# Swapping side chains on a minibinder against CtsR

The target is the transcriptional regulator CtsR from Syntrophomonadaceae.

Target sequence: MKRSLADRIEQYIKVLIERSGNNQIEIQRSELSETFNCVPSQVSYVLGTRFTEKEGYYIESRRGGKGFVRITHFIKAEEQDIDIKELIHNIEKLLVEELLTEKEAELIKHIAVYILKDQDQETKNKLTRNLIEGIEGYCKHNFKKQK

Starting binder sequence: NEIQRLQGQIRQVEAAIPVAEQILAMAYETKQAQLRAIKRKYGDSGEARRRSKRVNKIYKKKQQAVVRIIEALDAIHDSLQQQLERAEAEAAAQ

A model of the two together, with the target as the first chain:
Amino acid sequence: MKRSLADRIEQYIKVLIERSGNNQIEIQRSELSETFNCVPSQVSYVLGTRFTEKEGYYIESRRGGKGFVRITHFIKAEEQDIDIKELIHNIEKLLVEELLTEKEAELIKHIAVYILKDQDQETKNKLTRNLIEGIEGYCKHNFKKQK
Amino acid sequence: NEIQRLQGQIRQVEAAIPVAEQILAMAYETKQAQLRAIKRKYGDSGEARRRSKRVNKIYKKKQQAVVRIIEALDAIHDSLQQQLERAEAEAAAQ
């Protein structure tokens, strides 16, 4: 059976994520459209149907969604809840503010997924708040050291 | 025999497609790394814009070439599968 356009786009994005070393990539929708000589709606379709939270992916649009998407693959792609999504957002904010390195952000995300995956919602909320506070404390300490 | 030969060719093509996909990803990664280095060294200057245009032009040529190779490999795979099905049907009719 011939591979569909959607299959080709999906596989390419998975290869990019795999090669990234931190289970995430940032790419313009136009880059995908040009690579596959397709229309933007076809790219959006693949992102919406093949890269879902149920499949272990988290997608965020950056700077109003007009070009860039960020796609993150969670380790042990089991069902993810909203608490992990919120934690990842806070980690990415700290990375953009240069308060974490890429390696630090990757390590924290991996540990958080492992810790949170088998907890009830109340426990997840408590641990997420504690993790956010601890990460921010770490970043504050590192800022003083750099000076 | 023909069935064994076709099966061997199919395995080779199936192994080549992921390699070509890796090469395409590497080309994109190289472009992004070069653009980041340009921004670090030249900021938002005219030099940065000129160098970035050159990087993007080289990448575009490589991207198009690798995509054509992947499309050709997909077409060859489809053709070999059809030939194998035909050969298997002919053998079963004997």

Every structure and effect on binding described here is a computed prediction, presumably a reasonable guess but never measured.

## Step 1: Q63L

Swapping Q63, on the binder's second helix, for leucine makes the modelled interaction much weaker. The glutamine hydrogen-bonds to target E31 and T35 and rests against T35. Leucine cannot form those bonds, which may be why the variant has no reliable placement on the target. The starting design remains the parent sequence.

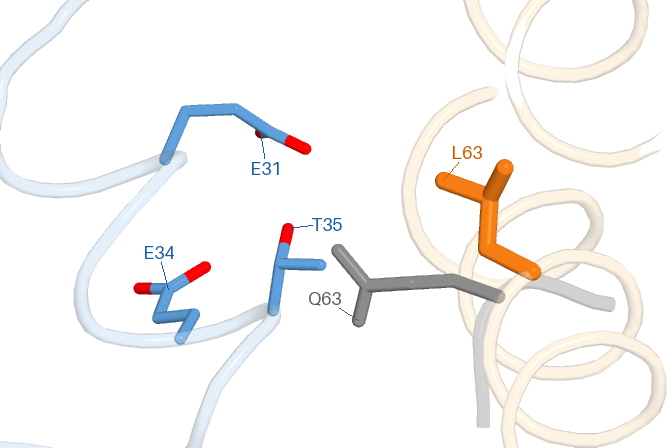
Q63L is overlaid on the parent's pose near target E31, E34 and T35, with the old side chain gray, the new one orange and target residues blue. In every panel, a dashed line is a polar contact in that particular model; the text goes by what most predictions agree on, which may be fewer bonds.

## Step 2: K31R

With K31R, on the binder's first helix, the modelled interaction is essentially unchanged. Both side chains are positive and form a salt bridge with target E31, so the charge probably matters more than its carrier. Binder Y59 stops packing against that glutamate, and the swap is not kept.

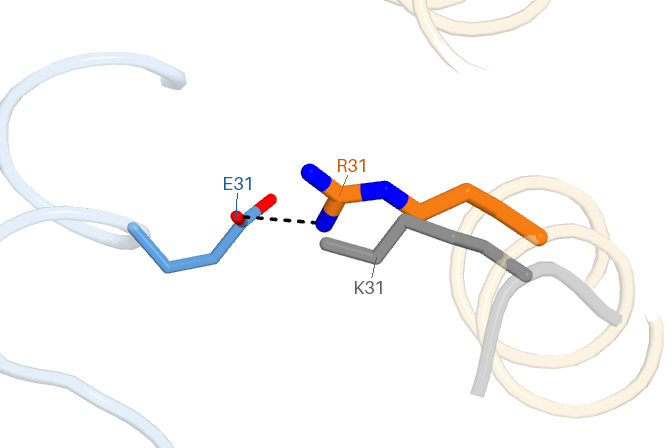
K31R is shown beside target E31.

## Step 3: L24I

The first-helix swap L24I greatly weakens the modelled interaction. Binder L24 lies against the ring of target Y12, whereas the isoleucine variant cannot be placed with confidence. The two residues are equal in size but branch differently, suggesting that this spot is sensitive to shape. The parent sequence keeps L24.

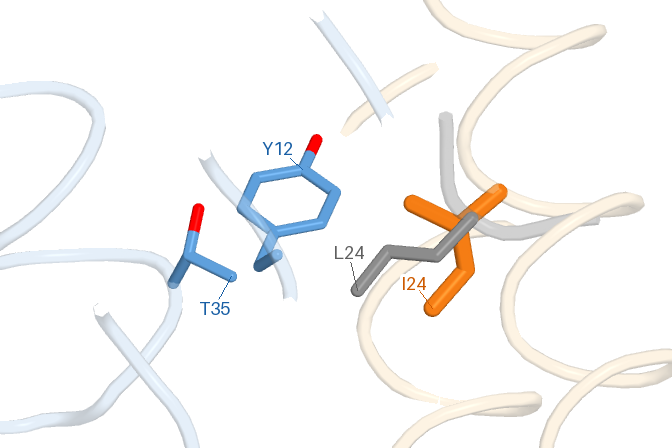
L24I is overlaid on the parent's pose, with target Y12 and T35.

## Step 4: I70Q

When I70Q is made on the second helix, the modelled interaction gets far weaker. Binder I70 only grazes target R3, so its contacts do not explain why the variant lacks a dependable bound arrangement. A nonpolar side chain might help support the binder's own helices. I70 stays.

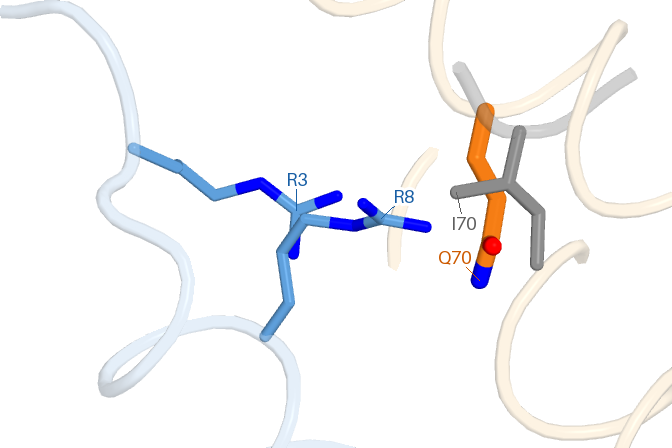
I70Q appears with target R3 and R8.

## Step 5: V67K

V67K, also on the second helix, leaves the modelled interaction much weaker. The valine makes light contact with target R8 and T35, while the lysine hydrogen-bonds to target N37. Meanwhile, binder Q63 loses its packing against target T35. A long, charged side chain may disturb the local fit more than one hydrogen bond can repay, and the swap is dropped.

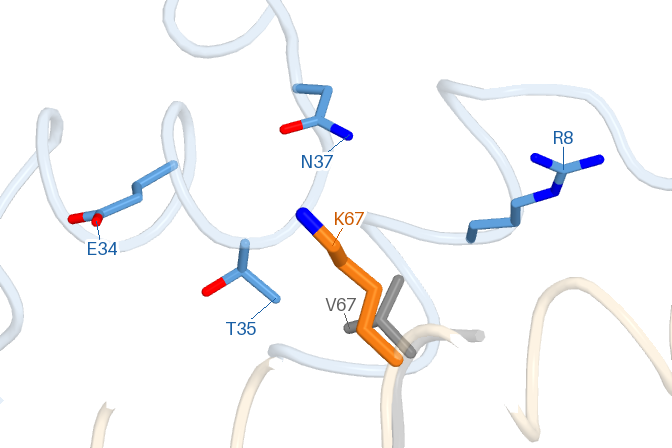
V67K is shown among target R8, E34, T35 and N37.

## Step 6: Q22N

Shortening first-helix Q22 to asparagine makes the modelled interaction stronger. The glutamine both hydrogen-bonds to target R19 and packs against it, whereas the asparagine retains only the bond. No new contact accounts for the gain. Q22N enters the parent sequence.

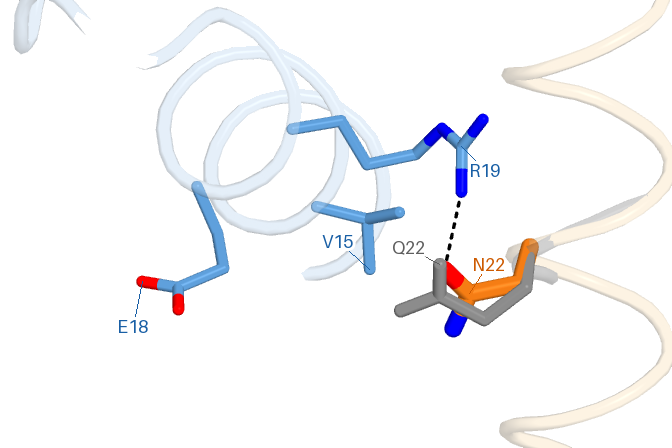
Q22N is drawn with target V15, E18 and R19.

## Step 7: E21Y, Q63L and D78Y

Together, E21Y, Q63L and D78Y strengthen the modelled interaction. On the first helix, binder position 21 trades a salt bridge with target R3 for a ring lying against target R8, Q11 and Y12. On the second, binder L63 gives up the glutamine's hydrogen bonds but still rests on target T35. Binder Y78 packs against target M1 and K2, where aspartate only brushed K2.

Packing also appears between binder L24 and V67 and target T35, and between binder D74 and target R3. The broad tyrosine rings plausibly make up for Q63L, which was harmful alone, but this step cannot separate their contributions. All three swaps are carried forward.

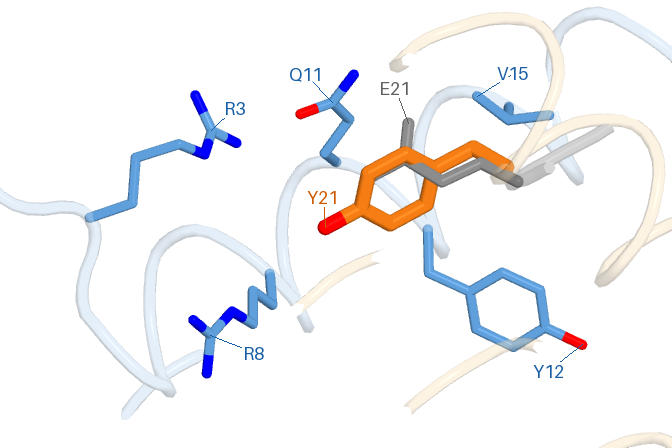
E21Y is shown with target R3, R8, Q11, Y12 and V15.

## Step 8: N22Q

Reversing the earlier swap with N22Q leaves the modelled interaction about as strong as before. Either amide hydrogen-bonds to target R19. Asparagine's earlier advantage therefore seems to depend on the surrounding sequence. The parent sequence retains N22.

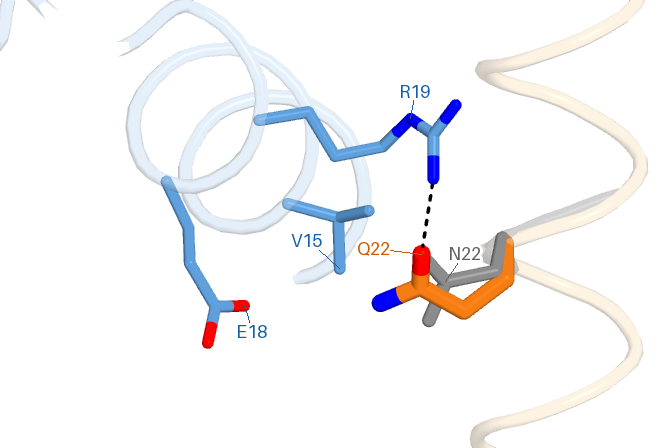
N22Q appears beside target V15, E18 and R19.

## Step 9: A25Q, E29I and E71D

Combining A25Q, E29I and E71D gives a much weaker modelled interaction. In the parent's first helix, A25 sits against target L16, and E29 packs and forms a salt bridge with target R19. On the second helix, E71 leans on target R8.

The variant has no trustworthy placement. Glutamine may crowd the alanine's space, isoleucine cannot pair with a charge, and aspartate has less reach than glutamate. Any of these could be responsible, and none is kept.

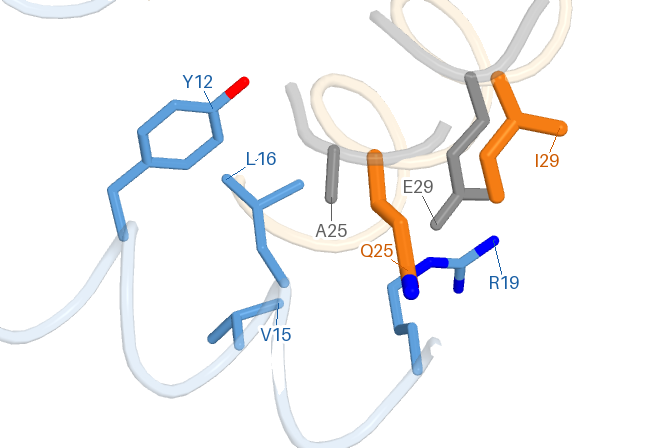
A25Q and E29I are overlaid on the parent's pose, with target Y12, V15, L16 and R19.

## Step 10: N22I

N22I makes no appreciable difference to the modelled interaction. The hydrogen bond to target R19 gives way to glancing contacts with target V15 and R19, suggesting that the bond is dispensable in this parent sequence. Binder N22 stays.

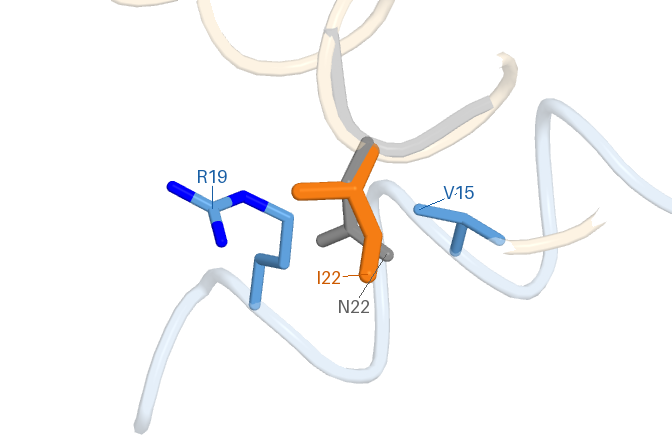
N22I is drawn next to target V15 and R19.

## Step 11: Y28W

With Y28W on the first helix, the modelled interaction gets stronger. The tyrosine packs against target I27 and E31. Tryptophan keeps the I27 contact, reaches target L16 and hydrogen-bonds to E31. Its larger ring and NH donor appear to suit a nonpolar patch with an acidic edge.

Elsewhere, binder Q64 gains a hydrogen bond to the backbone of target E34 and packing against T35, while binder D74 settles against target R8. Binder N22 and Y59 lose their hydrogen bonds to target R19 and E31, respectively, and binder L24 no longer packs against target T35. Y28W joins the parent sequence.

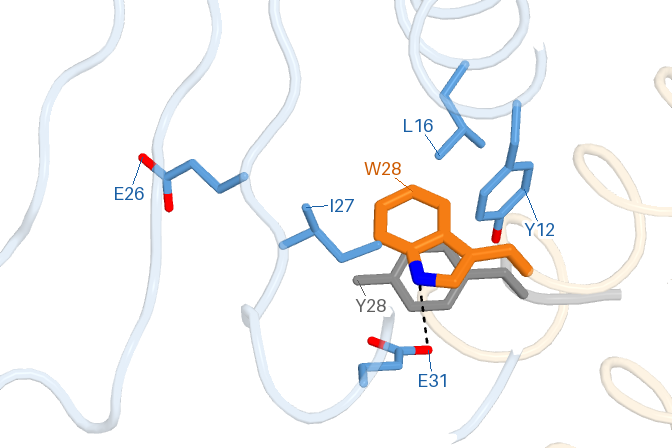
Y28W is shown among target Y12, L16, E26, I27 and E31.

## Step 12: Y21W, Q64R and Q81M

The swaps Y21W, Q64R and Q81M weaken the modelled interaction. Binder W21 keeps the tyrosine's partners and adds target F36. On the second helix, R64 still lies against target T35 but bonds to its backbone instead of that of E34. Binder M81 loses the glutamine's hydrogen bond to the backbone of target M1 and finds no lasting replacement.

Binder W28 gains contact with target Y12, while binder A25 comes off target L16. The losses may outweigh the added packing, though no single swap can be blamed. The parent sequence is unchanged.

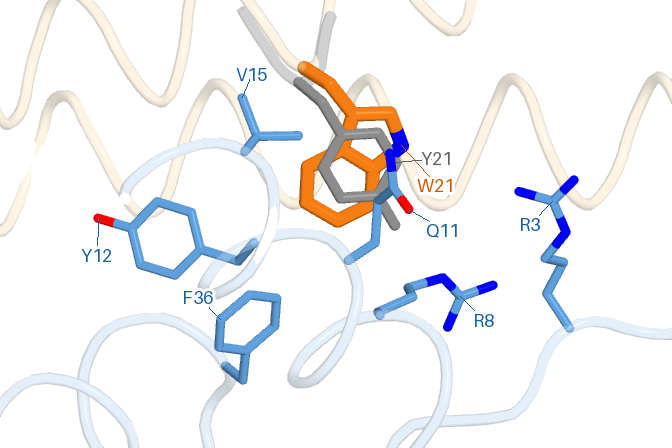
Y21W appears with target R3, R8, Q11, Y12, V15 and F36.

## Step 13: Y21E, N22Q and L63M

After Y21E, N22Q and L63M, the modelled interaction is far weaker. Binder E21 regains its salt bridge with target R3 at the expense of the ring's packing. Binder Q22 hydrogen-bonds to target R19 and binder M63 rests on target T35, both replacing faint contacts.

The binder shifts, and its E71 pairs with target R8, but its A25 loses target L16 and its Q64 loses target E34 and T35. Since N22Q was neutral earlier, removing the tyrosine is a plausible cause, although L63M is untested alone. These swaps are discarded.

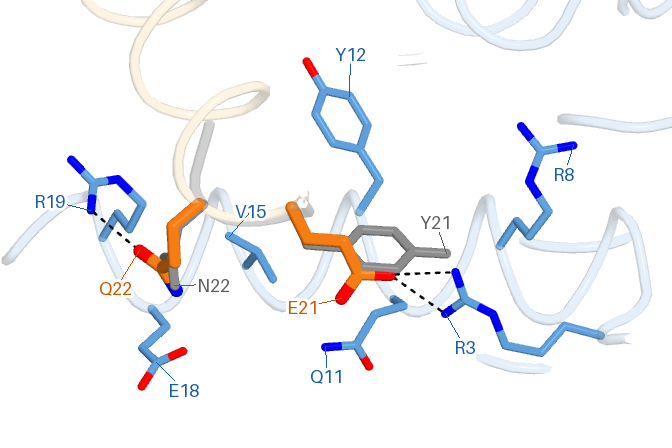
Y21E and N22Q are drawn with target R3, R8, Q11, Y12, V15, E18 and R19.

## Step 14: Y21W, A25S and V67H

Introducing Y21W, A25S and V67H sharply weakens the modelled interaction. Binder W21 adds packing with target V15 and F36 and a hydrogen bond to Q11. Binder S25 exchanges target L16 for contact with Y12 and a bond to R19. Where binder V67 packed against target T35 and F36, histidine keeps F36 and bonds to the T35 backbone.

The binder moves, bringing its P18, N22 and L24 into contact with target V15, R19 and T35, respectively. However, its L24, M26 and W28 lose their respective packing with target Y12, R19 and L16. The new contacts seem a poor trade for the established fit, and the parent sequence stands.

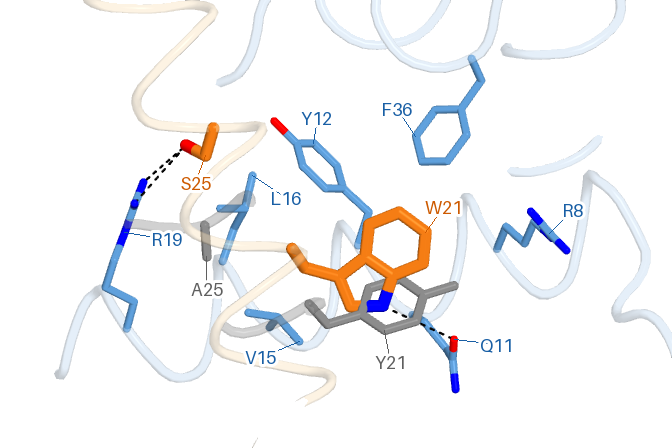
Y21W and A25S are shown with target R8, Q11, Y12, V15, L16, R19 and F36.

## Step 15: L63F, R68V and D74S

With L63F, R68V and D74S on the second helix, the modelled interaction gets weaker. Binder F63 packs against target T35, which leucine only skimmed, and binder V68 loses the arginine's slight contact with target N37. Binder D74 packs and forms salt bridges with target R3 and R8, whereas serine scarcely reaches R3. Losing that negative charge is the likeliest cause, though it is not isolated. None of the swaps is retained.

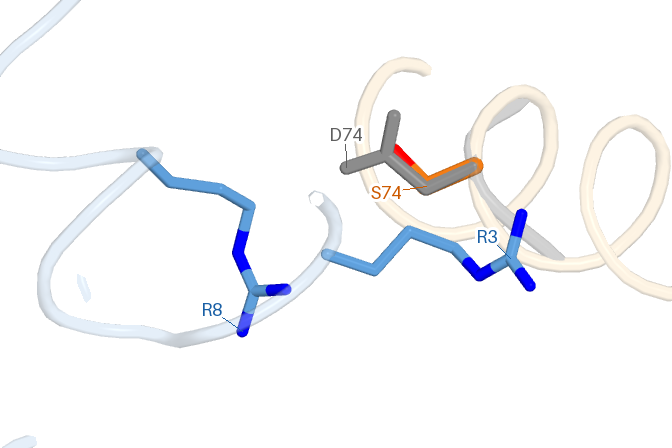
D74S is drawn beside target R3 and R8.

## Step 16: Y21W

On its own, Y21W makes the modelled interaction much weaker. Binder Y21 fits against target R8, Q11 and Y12, but the tryptophan variant yields no convincing complex. The larger ring found contacts in steps 12 and 14, yet both variants lost packing nearby, so its bulk may unsettle the first helix. The parent sequence keeps Y21.

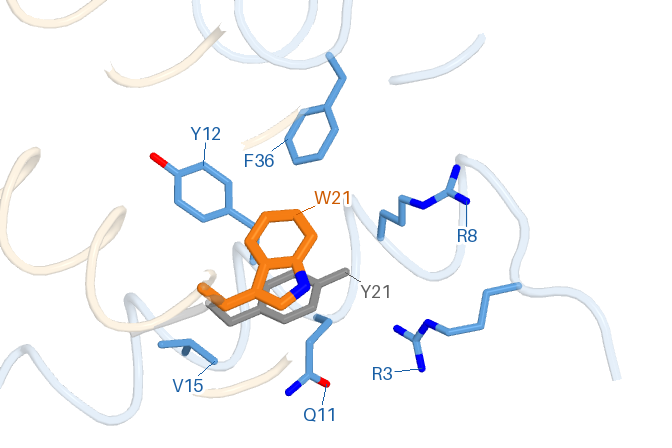
Y21W is overlaid on the parent's pose, with target R3, R8, Q11, Y12, V15 and F36.

## The design with E21Y, Q22N, Y28W, Q63L and D78Y

The best design carries the swaps from steps 6, 7 and 11. Its modelled interaction is much stronger than that of the starting design, and its interface is predicted with confidence.

Final binder sequence: NEIQRLQGQIRQVEAAIPVAYNILAMAWETKQAQLRAIKRKYGDSGEARRRSKRVNKIYKKKLQAVVRIIEALDAIHYSLQQQLERAEAEAAAQ

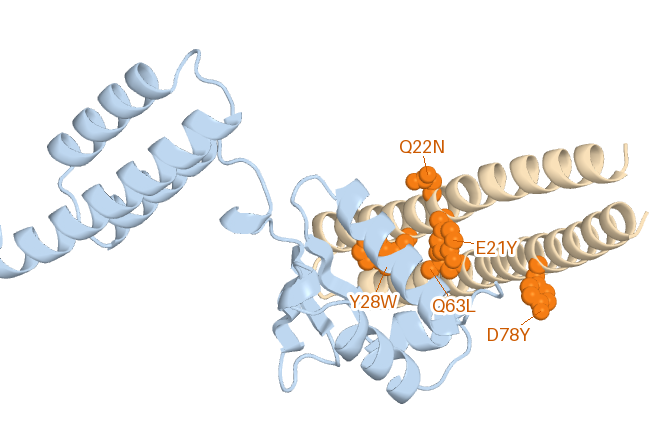
The whole final complex shows the target in pale blue, the binder in pale orange and the side chains that differ from the start as orange spheres.

## What CtsR wants from a binder

On the binder's first helix, the predictions favor well-fitted rings and nonpolar side chains: Y21 against target R8, Q11 and Y12, L24 against target Y12, a small A25 against target L16, and W28 spanning target L16, I27 and E31. Binder M26 and an acidic E29 meet target R19, while lysine or arginine at binder position 31 pairs with target E31. Position 22 is comparatively tolerant once the step 7 swaps are present.

On the second helix, the favored design places an acidic D74 between target R3 and R8, with binder I70 and E71 also against R8. Binder V67 covers target T35 and F36, and an aromatic Y78 covers target M1 and K2. The amides of binder Q64 and Q81 bond to the target's backbone. Support for binder positions 25, 29, 64, 71, 74, 78 and 81 comes only from contacts and combined swaps, so it is less certain.

The predictions argue against tryptophan at binder position 21, isoleucine at 24, lysine at 67 and glutamine at 70, and they accept leucine at 63 only alongside other changes. Overall, they favor side chains that extend the existing fit over those that add contacts while displacing the packing around target Y12 and L16.